Side-chain changes in a nanobody designed against the sulfur carrier protein ThiS

Target, ThiS from Campylobacterales: MQIFINGQAQEVSAPNIDSLIQTLGIEKRVCAVALNEQVVKKEEWGNTPLHENDRLECLQFMGGG

Starting nanobody: QVQLVESGGGLVQAGGSLRLSCTASGRIPDDYVVAWFRQAPGKERDRVSAIAWGSGGTWYHDSVKGRFTISRDNAKNTVYLQMNSLKPEDTAVYYCAAGRLEKWYDEEEYAYWGQGTQVTVSS

This is the structural model for those sequences.
Amino acid sequence: MQIFINGQAQEVSAPNIDSLIQTLGIEKRVCAVALNEQVVKKEEWGNTPLHENDRLECLQFMGGG
Amino acid sequence: QVQLVESGGGLVQAGGSLRLSCTASGRIPDDYVVAWFRQAPGKERDRVSAIAWGSGGTWYHDSVKGRFTISRDNAKNTVYLQMNSLKPEDTAVYYCAAGRLEKWYDEEEYAYWGQGTQVTVSS
């Protein structure tokens, strides 16, 4: 399915936010997440499903602060 | 309790650059986010960029990605917004705001706001 991560379209097969973040290898860099303009706390990532054309916004550490 | 003061706004030609600063009068808690918002005349206020104060994680709105860079200096209690390749549509009053990181996407949850600095980009 296609989703948008910080505005960039990506093809993903992850069923939820937690699986996506682990598949992308960014778990240690992500500080906060909003899905479709709603903040999703880390403890809810595994319970938050992803759908086609979802928009995920991440505050993430990009090396150097 | 925390006061934010923006500076660095001004008039520039399209393609030009400006660096905005946002200095806090008190300590920003490590679990806070500092964000830049902007509001053009007759428009709603939009989120431009954000930085997690403790970790340094960043976020950018698509319209400024690749042109604007947010950074922080924890020792100076200051957040910067380097704005490059400016366009007339970037003309707005820019506000610095701080709030809890866990509410970072909710504008109404930002507890502290600066008074704003005008950025005008002429064509």
């Amino acid at each position: 399915m296609q989703i948008f991560i910080n505005g960039q379209a990506q093809e993903v097969s992850a069923p939820n936010i937690d699986s996506l973040i682990q598949t992308l290898g960014i778990e240690k860099r992500v500080c906060a997440v909003a899905l479709n303009e709603q903040v999703v706390k880390k403890e809810e990532w595994g319970n938050t499903p992803l759908h086609e054309n979802d928009r995920l916004e991440c505050l993430q550490f990009m090396g150097g602060g | 309790q925390v006061q934010l003061v923006e500076s660095g706004g001004g008039l520039v030609q399209a393609g030009g650059s400006l660096r905005l600063s946002c200095t806090a009068s008190g300590r920003i808690p490590d679990d806070y986010v500092v964000a830049w918002f902007r509001q053009a005349p007759g428009k709603e206020r939009d989120r431009v960029s954000a930085i997690a104060w403790g970790s340094g994680g960043t976020w950018y709105h698509d319209s400024v990605k690749g042109r604007f860079t947010i950074s922080r200096d924890n020792a100076k209690n200051t957040v910067y917004l380097q704005m490059n390749s400016l366009k007339p549509e970037d003309t707005a009053v820019y506000y610095c705001a701080a709030g809890r990181l866990e509410k970072w996407y909710d504008e109404e949850e930002y507890a502290y706001w600066g008074q704003g600095t005008q950025v005008t980009v002429s064509s």

The site spans strands and loops around target residues 31–41 and 57–61. The nanobody's CDR2 lies along target Glu57 to Gln60, its CDR3 covers target Ala32 to Val39, and its framework Lys65 hydrogen-bonds to the backbone of target Asn6. Numbering is sequential along each chain and follows no antibody scheme. All structures and effects come from computation, and none has been measured. Each round changes the template, the best design so far, and is compared with it; changes carry forward only where stated.

Round 1. G56A/W104R/Y105W alters both loops. Binder Gly56 grazes target Phe61, Trp104 packs on target Ala32, Val33, Ala34, Val39, Glu57 and Leu59, and Tyr105 on target Ala34, Glu37 and Glu57. The variant is far less likely to bind, by the model, and has no reliable pose. Charged, flexible arginine probably suits this largely nonpolar patch poorly, although no change is tested alone.

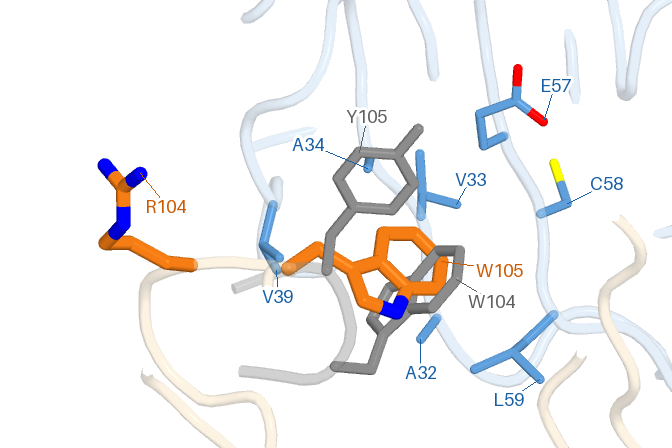
W104R and Y105W overlaid on the template's pose near target Ala32, Ala34 and Leu59, with old side chains gray, new ones orange and target residues blue. Each close-up shows one of several predicted models, with close polar atoms joined by dashes; only those that persist from model to model count as bonds in the text.

Round 2. In A50S/W59F/Y105F, binder Ala50 only brushes target Leu59, Trp59 packs along target Glu57 to Leu59 and hydrogen-bonds to Glu57, and Tyr105 rests near the same glutamate. The set is predicted to be harmful. No dependable complex emerges, possibly because phenylalanine offers no hydrogen-bond donor to this acidic part of the site.

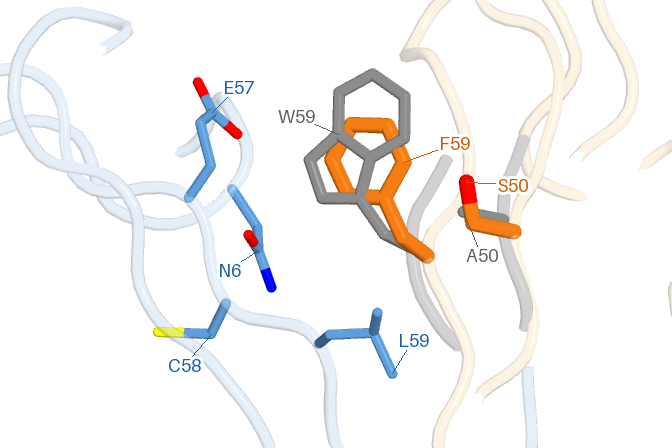
W59F and A50S beside target Glu57, Cys58 and Leu59.

Round 3. A50I/I51N/W104H replaces binder Ala50 and Ile51, both marginal neighbors of target Leu59, and the broadly packed Trp104. By the model, binding becomes much less likely, and the nanobody's placement is uncertain. Histidine is smaller and more polar than tryptophan and may leave the nonpolar patch poorly covered.

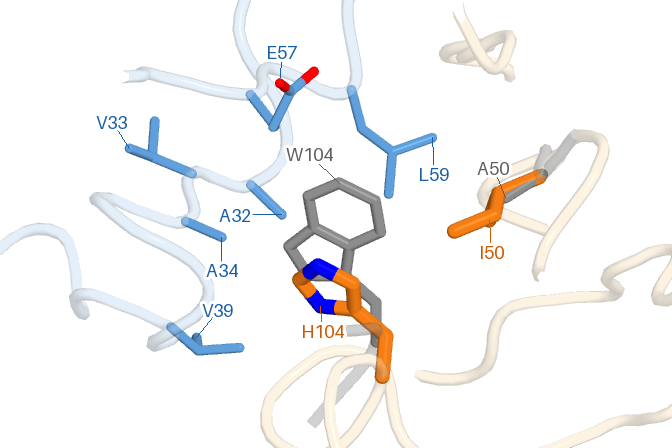
W104H and A50I overlaid on the template's pose near target Ala32, Val39 and Leu59.

Round 4. I51G/G57H/Y105D involves binder Ile51, close to target Leu59; Gly57, which skims target Cys31 and Leu59 to Phe61; and Tyr105, between target Glu37 and Glu57. The predicted effect is very harmful, with no trustworthy pose. Aspartate may be repelled by the glutamates, and glycine at 51 may loosen CDR2.

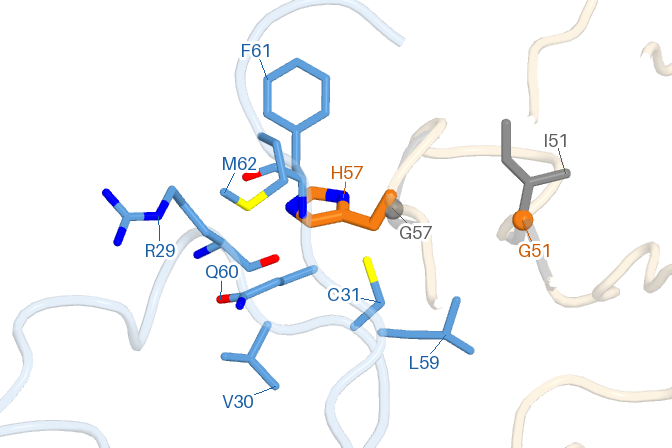
G57H and I51G overlaid on the template's pose near target Cys31, Leu59 and Phe61.

Round 5. Before A52V/T58M/Y105G, binder Ala52 packs on target Cys31, Thr58 pairs backbone to backbone with target Gln60, and Tyr105 covers target Ala34. The variant is much less likely to bind, by the model, which cannot place it with confidence. Methionine could keep the backbone pairing, so losing the ring at 105 is a more plausible cause.

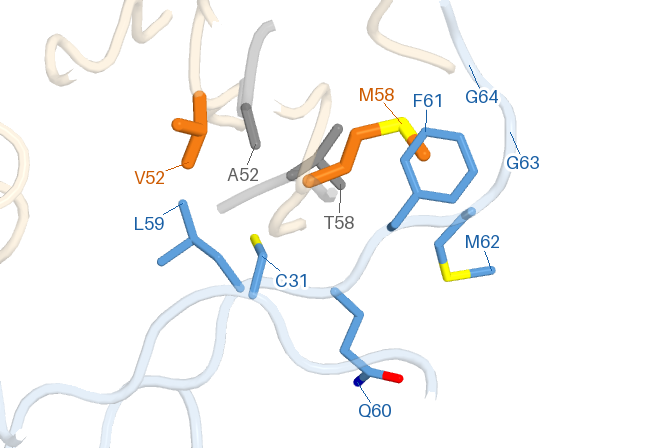
T58M and A52V near target Cys31, Leu59 and Gln60.

Round 6. D106Y replaces a binder aspartate that scarcely reaches target Glu37 and Val39. The change is predicted to be helpful and enters the template. Tyr106 packs on target Gln38 and Val39 and hydrogen-bonds to Gln38 and the Val39 backbone. The gain probably comes from these contacts, and perhaps from removing a negative charge near target Glu37.

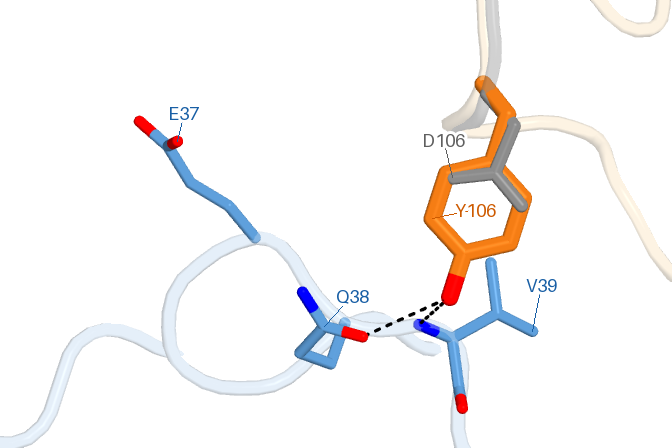
D106Y beside target Glu37, Gln38 and Val39.

Round 7. S55N/G57D/W59F changes binder Ser55 and Gly57, both in light contact with target Cys31, and Trp59, hydrogen-bonded to target Glu57. This design is less likely to bind, by the model. Asp57 gains a salt bridge to target Arg29 and a hydrogen bond to the target Phe61 backbone, while Asn55 makes little contact. However, Phe59 lacks the bond to target Glu57, binder Thr58 loses a bond to target Gln60, and binder Trp104 leaves target Val39. These losses apparently outweigh the gains.

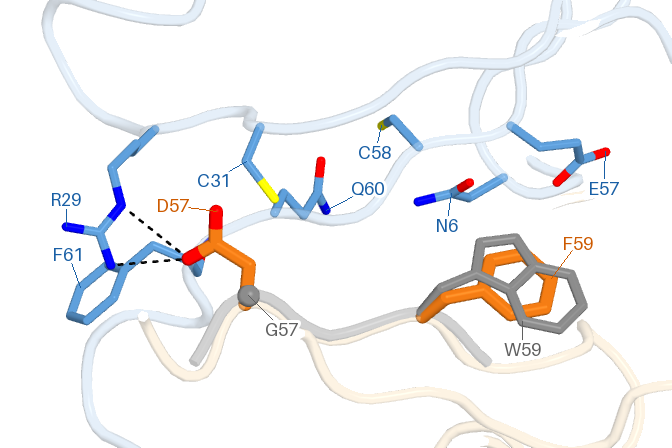
G57D and W59F with target Arg29, Glu57 and Phe61.

Round 8. S55K/K103Y/Y105W acts on binder Ser55 and Lys103, which just reach target Cys31 and Val39 respectively, and Tyr105, packed on target Ala34, Glu37 and Glu57. By the model, the variant is more likely to bind, and it becomes the template. Lys55 packs on target Cys31, Tyr103 stays peripheral, and Trp105 keeps the old packing while hydrogen-bonding to target Glu37. Either new contact may contribute. Y105W also appeared in round 1, which points to the other changes there.

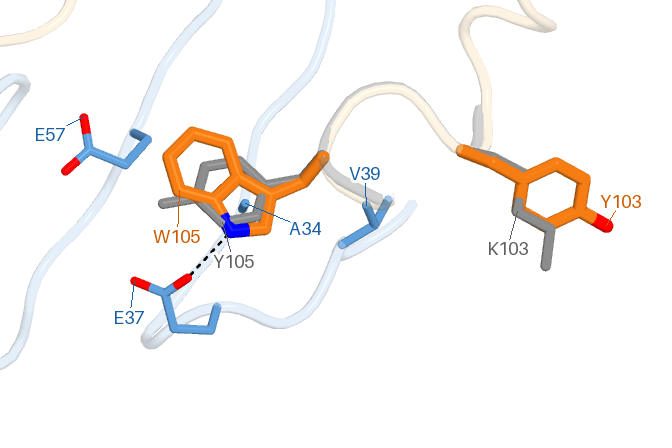
Y105W and K103Y near target Ala34, Glu37, Val39 and Glu57.

Round 9. For A52V/G56L/L101D, the outgoing binder residues are Ala52 on target Cys31, Gly56 near target Phe61, and Leu101 on target Ala32. The combination is predicted to be very harmful. Val52 adds packing on target Leu59 and Leu56 on target Phe61, but Asp101 hardly meets target Ala32, and binder Trp59 loses target Cys58. A short, charged side chain beside a nonpolar surface may be costly.

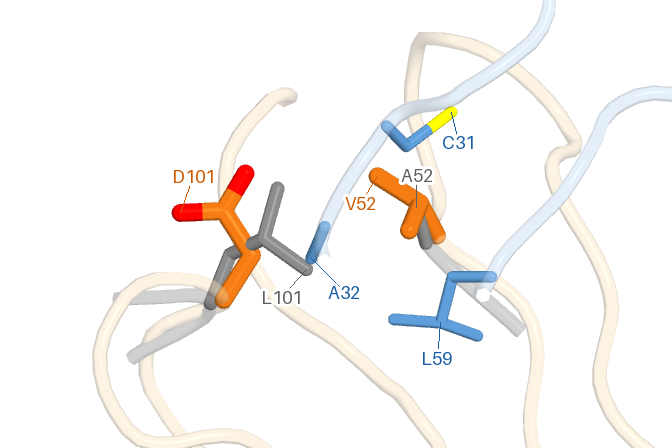
A52V and L101D near target Cys31, Ala32 and Leu59.

Round 10. G57V/W105I/Y106W replaces binder Gly57, near target Gln60, along with Trp105 and Tyr106, which hydrogen-bond to target Glu37 and to Gln38 and Val39 respectively. Binding is far less likely, by the model, and no pose is well supported. Isoleucine cannot bond to the glutamate, and tryptophan may not reproduce tyrosine's bonding geometry.

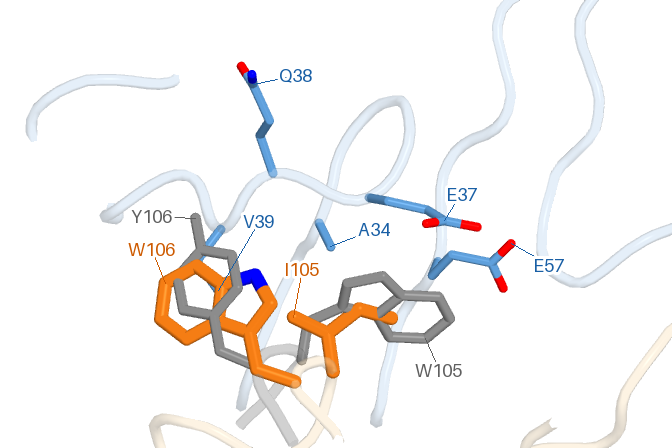
W105I and Y106W beside target Glu37, Gln38 and Val39.

Round 11. V33L/A52R/Y106P alters binder Val33 in CDR1, just within reach of target Leu59; Ala52, on target Cys31; and Tyr106, on target Gln38 and Val39. The changes are predicted to be strongly harmful. Leu33 and Arg52 keep similar contacts, but Pro106 loses the hydrogen bonds and most packing, a likely cause. Binder Lys55 and Trp59 also lose some packing, while binder Asp62 meets target Gly7.

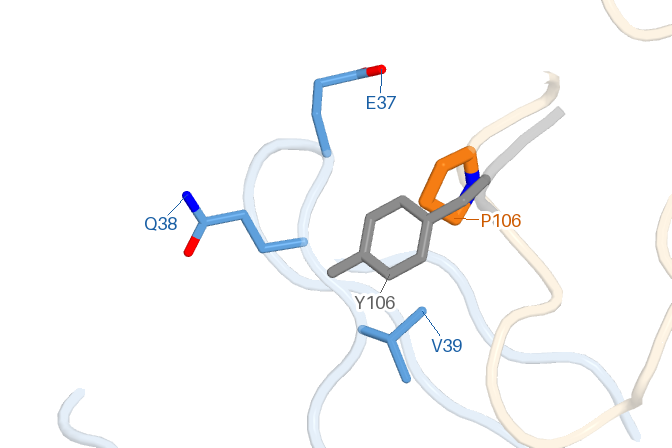
Y106P beside target Glu37, Gln38 and Val39.

Round 12. Y103R/W104L/W105F exchanges binder Tyr103, at the edge of target Val39, and the tryptophans covering target Ala32 to Ala34 and Glu37. The result is much less likely to bind, by the model, and its orientation is unresolved. Leucine and phenylalanine are hydrophobic, so the tryptophans' breadth and the bond to target Glu37 probably matter too.

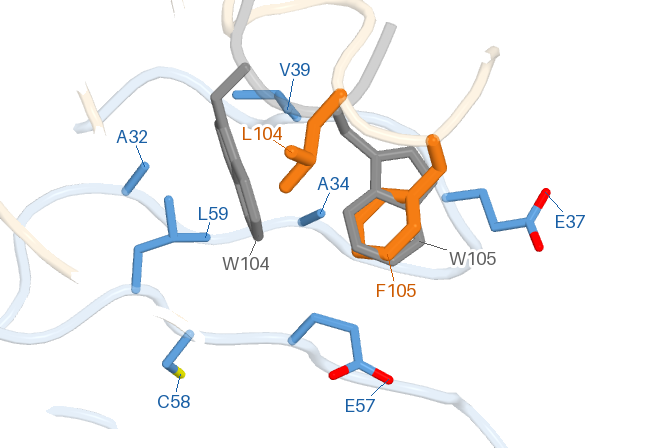
W104L and W105F near target Ala32, Ala34, Glu37 and Leu59.

Round 13. A52L/G57M/W104K takes out binder Ala52 and Gly57, both by target Cys31, and Trp104 from the patch around target Ala32 and Leu59. Large harm is predicted, and no convincing complex forms. Lysine probably fits that patch as poorly as arginine, and the bulkier CDR2 may add crowding.

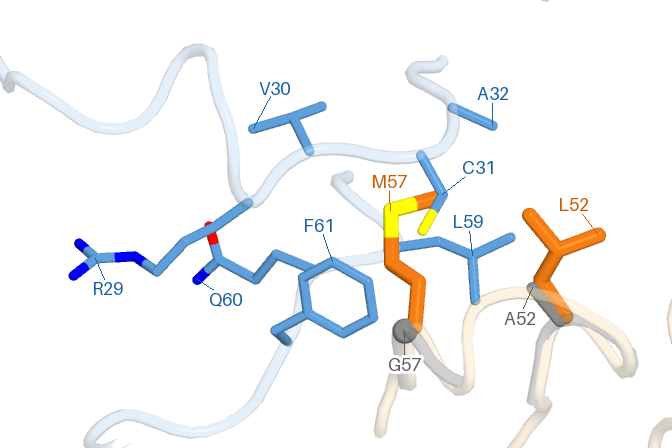
G57M and A52L overlaid on the template's pose near target Cys31, Leu59 and Phe61.

Round 14. In G56I/E102W/Y106H, binder Gly56 lies near target Phe61, Glu102 forms a salt bridge with target Lys41, and Tyr106 bonds to target Gln38 and Val39. The model makes this variant far less likely to bind and leaves its position in doubt. Tryptophan cannot keep the salt bridge, and histidine may fall short of tyrosine's partners.

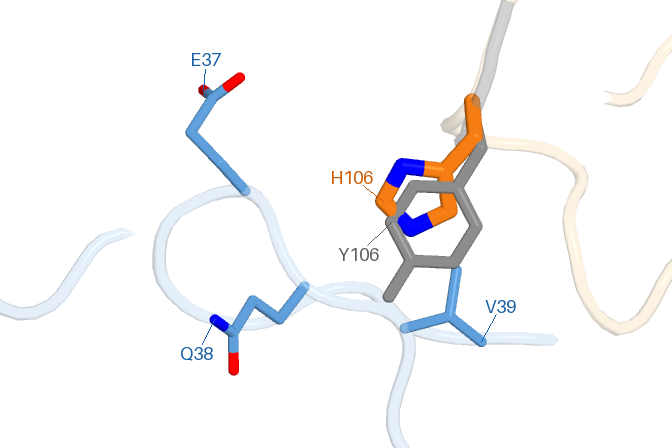
Y106H near target Glu37, Gln38 and Val39.

Round 15. K55S/W105Y/Y106E changes binder Lys55 on target Cys31, Trp105 at target Glu37, and Tyr106 at target Gln38 and Val39. The set is predicted to be harmful. Ser55 makes only glancing contact, Tyr105 packs without hydrogen-bonding, and Glu106 retains only packing on target Val39, which binder Trp104 leaves. A new bond from binder Tyr103 to target Lys41 apparently does not compensate.

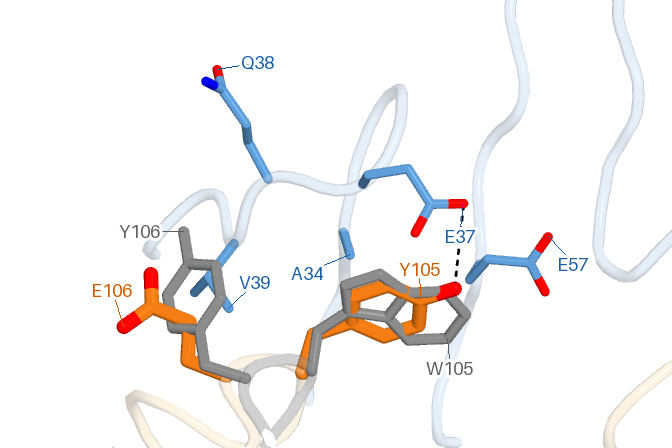
W105Y and Y106E near target Glu37, Gln38 and Val39.

Round 16. I51Y/W104M/W105Y replaces binder Ile51, near target Leu59; Trp104, spread across the nonpolar patch; and Trp105, bonded to target Glu37. The design is much less likely to bind, by the model. Tyr51 makes no lasting contact, Met104 reaches only target Leu59, and Tyr105 lacks the hydrogen bond. Binder Ala52, Trp59 and Tyr106 also lose packing, suggesting that the tryptophans help seat both loops.

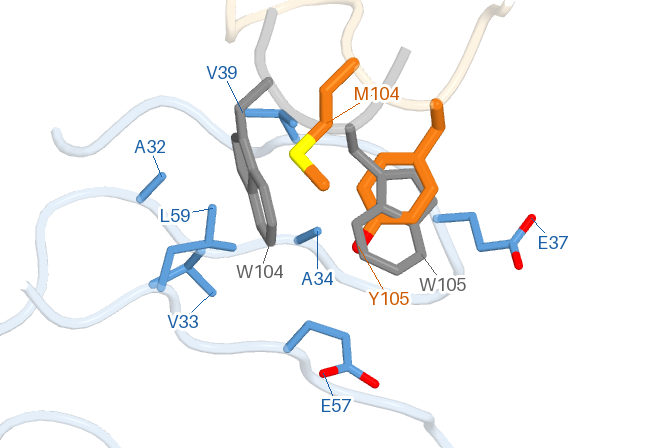
W104M and W105Y near target Ala32, Glu37, Val39 and Leu59.

Round 17. K55H/L101R/E109A involves binder Lys55 on target Cys31, Leu101 on target Ala32, and Glu109, which has no stable target contact. Together the changes are predicted to be helpful, and they join the template. His55 hydrogen-bonds to the target Lys28 backbone and packs on target Arg29 and Cys31; Arg101 also packs on that cysteine. Binder Trp104 trades target Ala34 for Cys58, and binder Ala52 and Trp59 lose some packing. The added reach at 55 may explain the gain, but no change is isolated, and contacts reveal no role for Ala109.

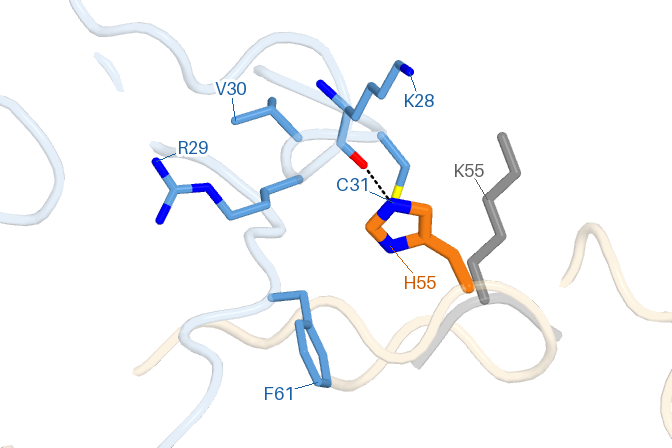
K55H near target Lys28, Arg29 and Cys31.

Round 18. A50W/G57I/Y106F replaces binder Ala50 and Gly57, both just touching target Leu59, and Tyr106, hydrogen-bonded to the target Val39 backbone. The variant is far less likely to bind, by the model, and lacks a credible pose. Phenylalanine has no hydroxyl for hydrogen bonding, and the large CDR2 side chains may crowd the interface.

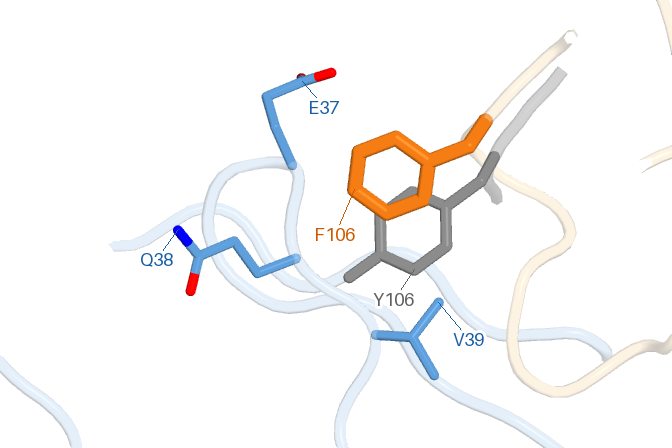
Y106F overlaid on the template's pose beside target Glu37, Gln38 and Val39.

The best design is the template from round 17, which differs from the start by S55H/L101R/K103Y/Y105W/D106Y/E109A. By the model, it is far more likely to bind than the starting nanobody, and its interface is confidently predicted.

Final nanobody: QVQLVESGGGLVQAGGSLRLSCTASGRIPDDYVVAWFRQAPGKERDRVSAIAWGHGGTWYHDSVKGRFTISRDNAKNTVYLQMNSLKPEDTAVYYCAAGRREYWWYEEAYAYWGQGTQVTVSS

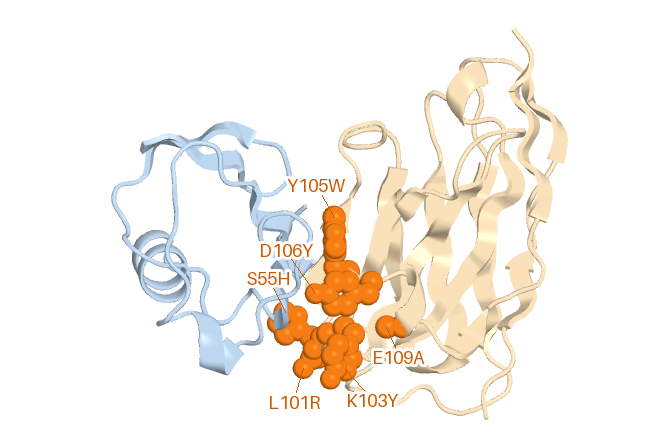
The whole final complex, with the target pale blue, the binder pale orange and side chains that differ from the start as orange spheres.

Against this target, the predictions favor an aromatic CDR3 that combines broad packing with hydrogen bonds. Binder Trp104 covers the patch around target Ala32, Val33 and Leu59, and every set replacing it fares far worse. Binder Trp105 offers a ring and a donor to target Glu37, while binder Tyr106, the only change tested alone, suits target Gln38 and Val39. Acidic binder Glu102 complements target Lys41. In CDR2, the predictions favor Trp59 bonded to target Glu57, backbone pairing between Thr58 and target Gln60, and a polar ring at 55 reaching target Lys28 to Cys31.

The predictions disfavor smaller or charged residues at binder position 104, aspartate at 101 or 105, and loss of hydrogen bonding at 59 or 106. Sets that enlarge binder positions 50, 52, 56 or 57 also fare worse, even when they add contacts, although accompanying changes leave their individual costs uncertain.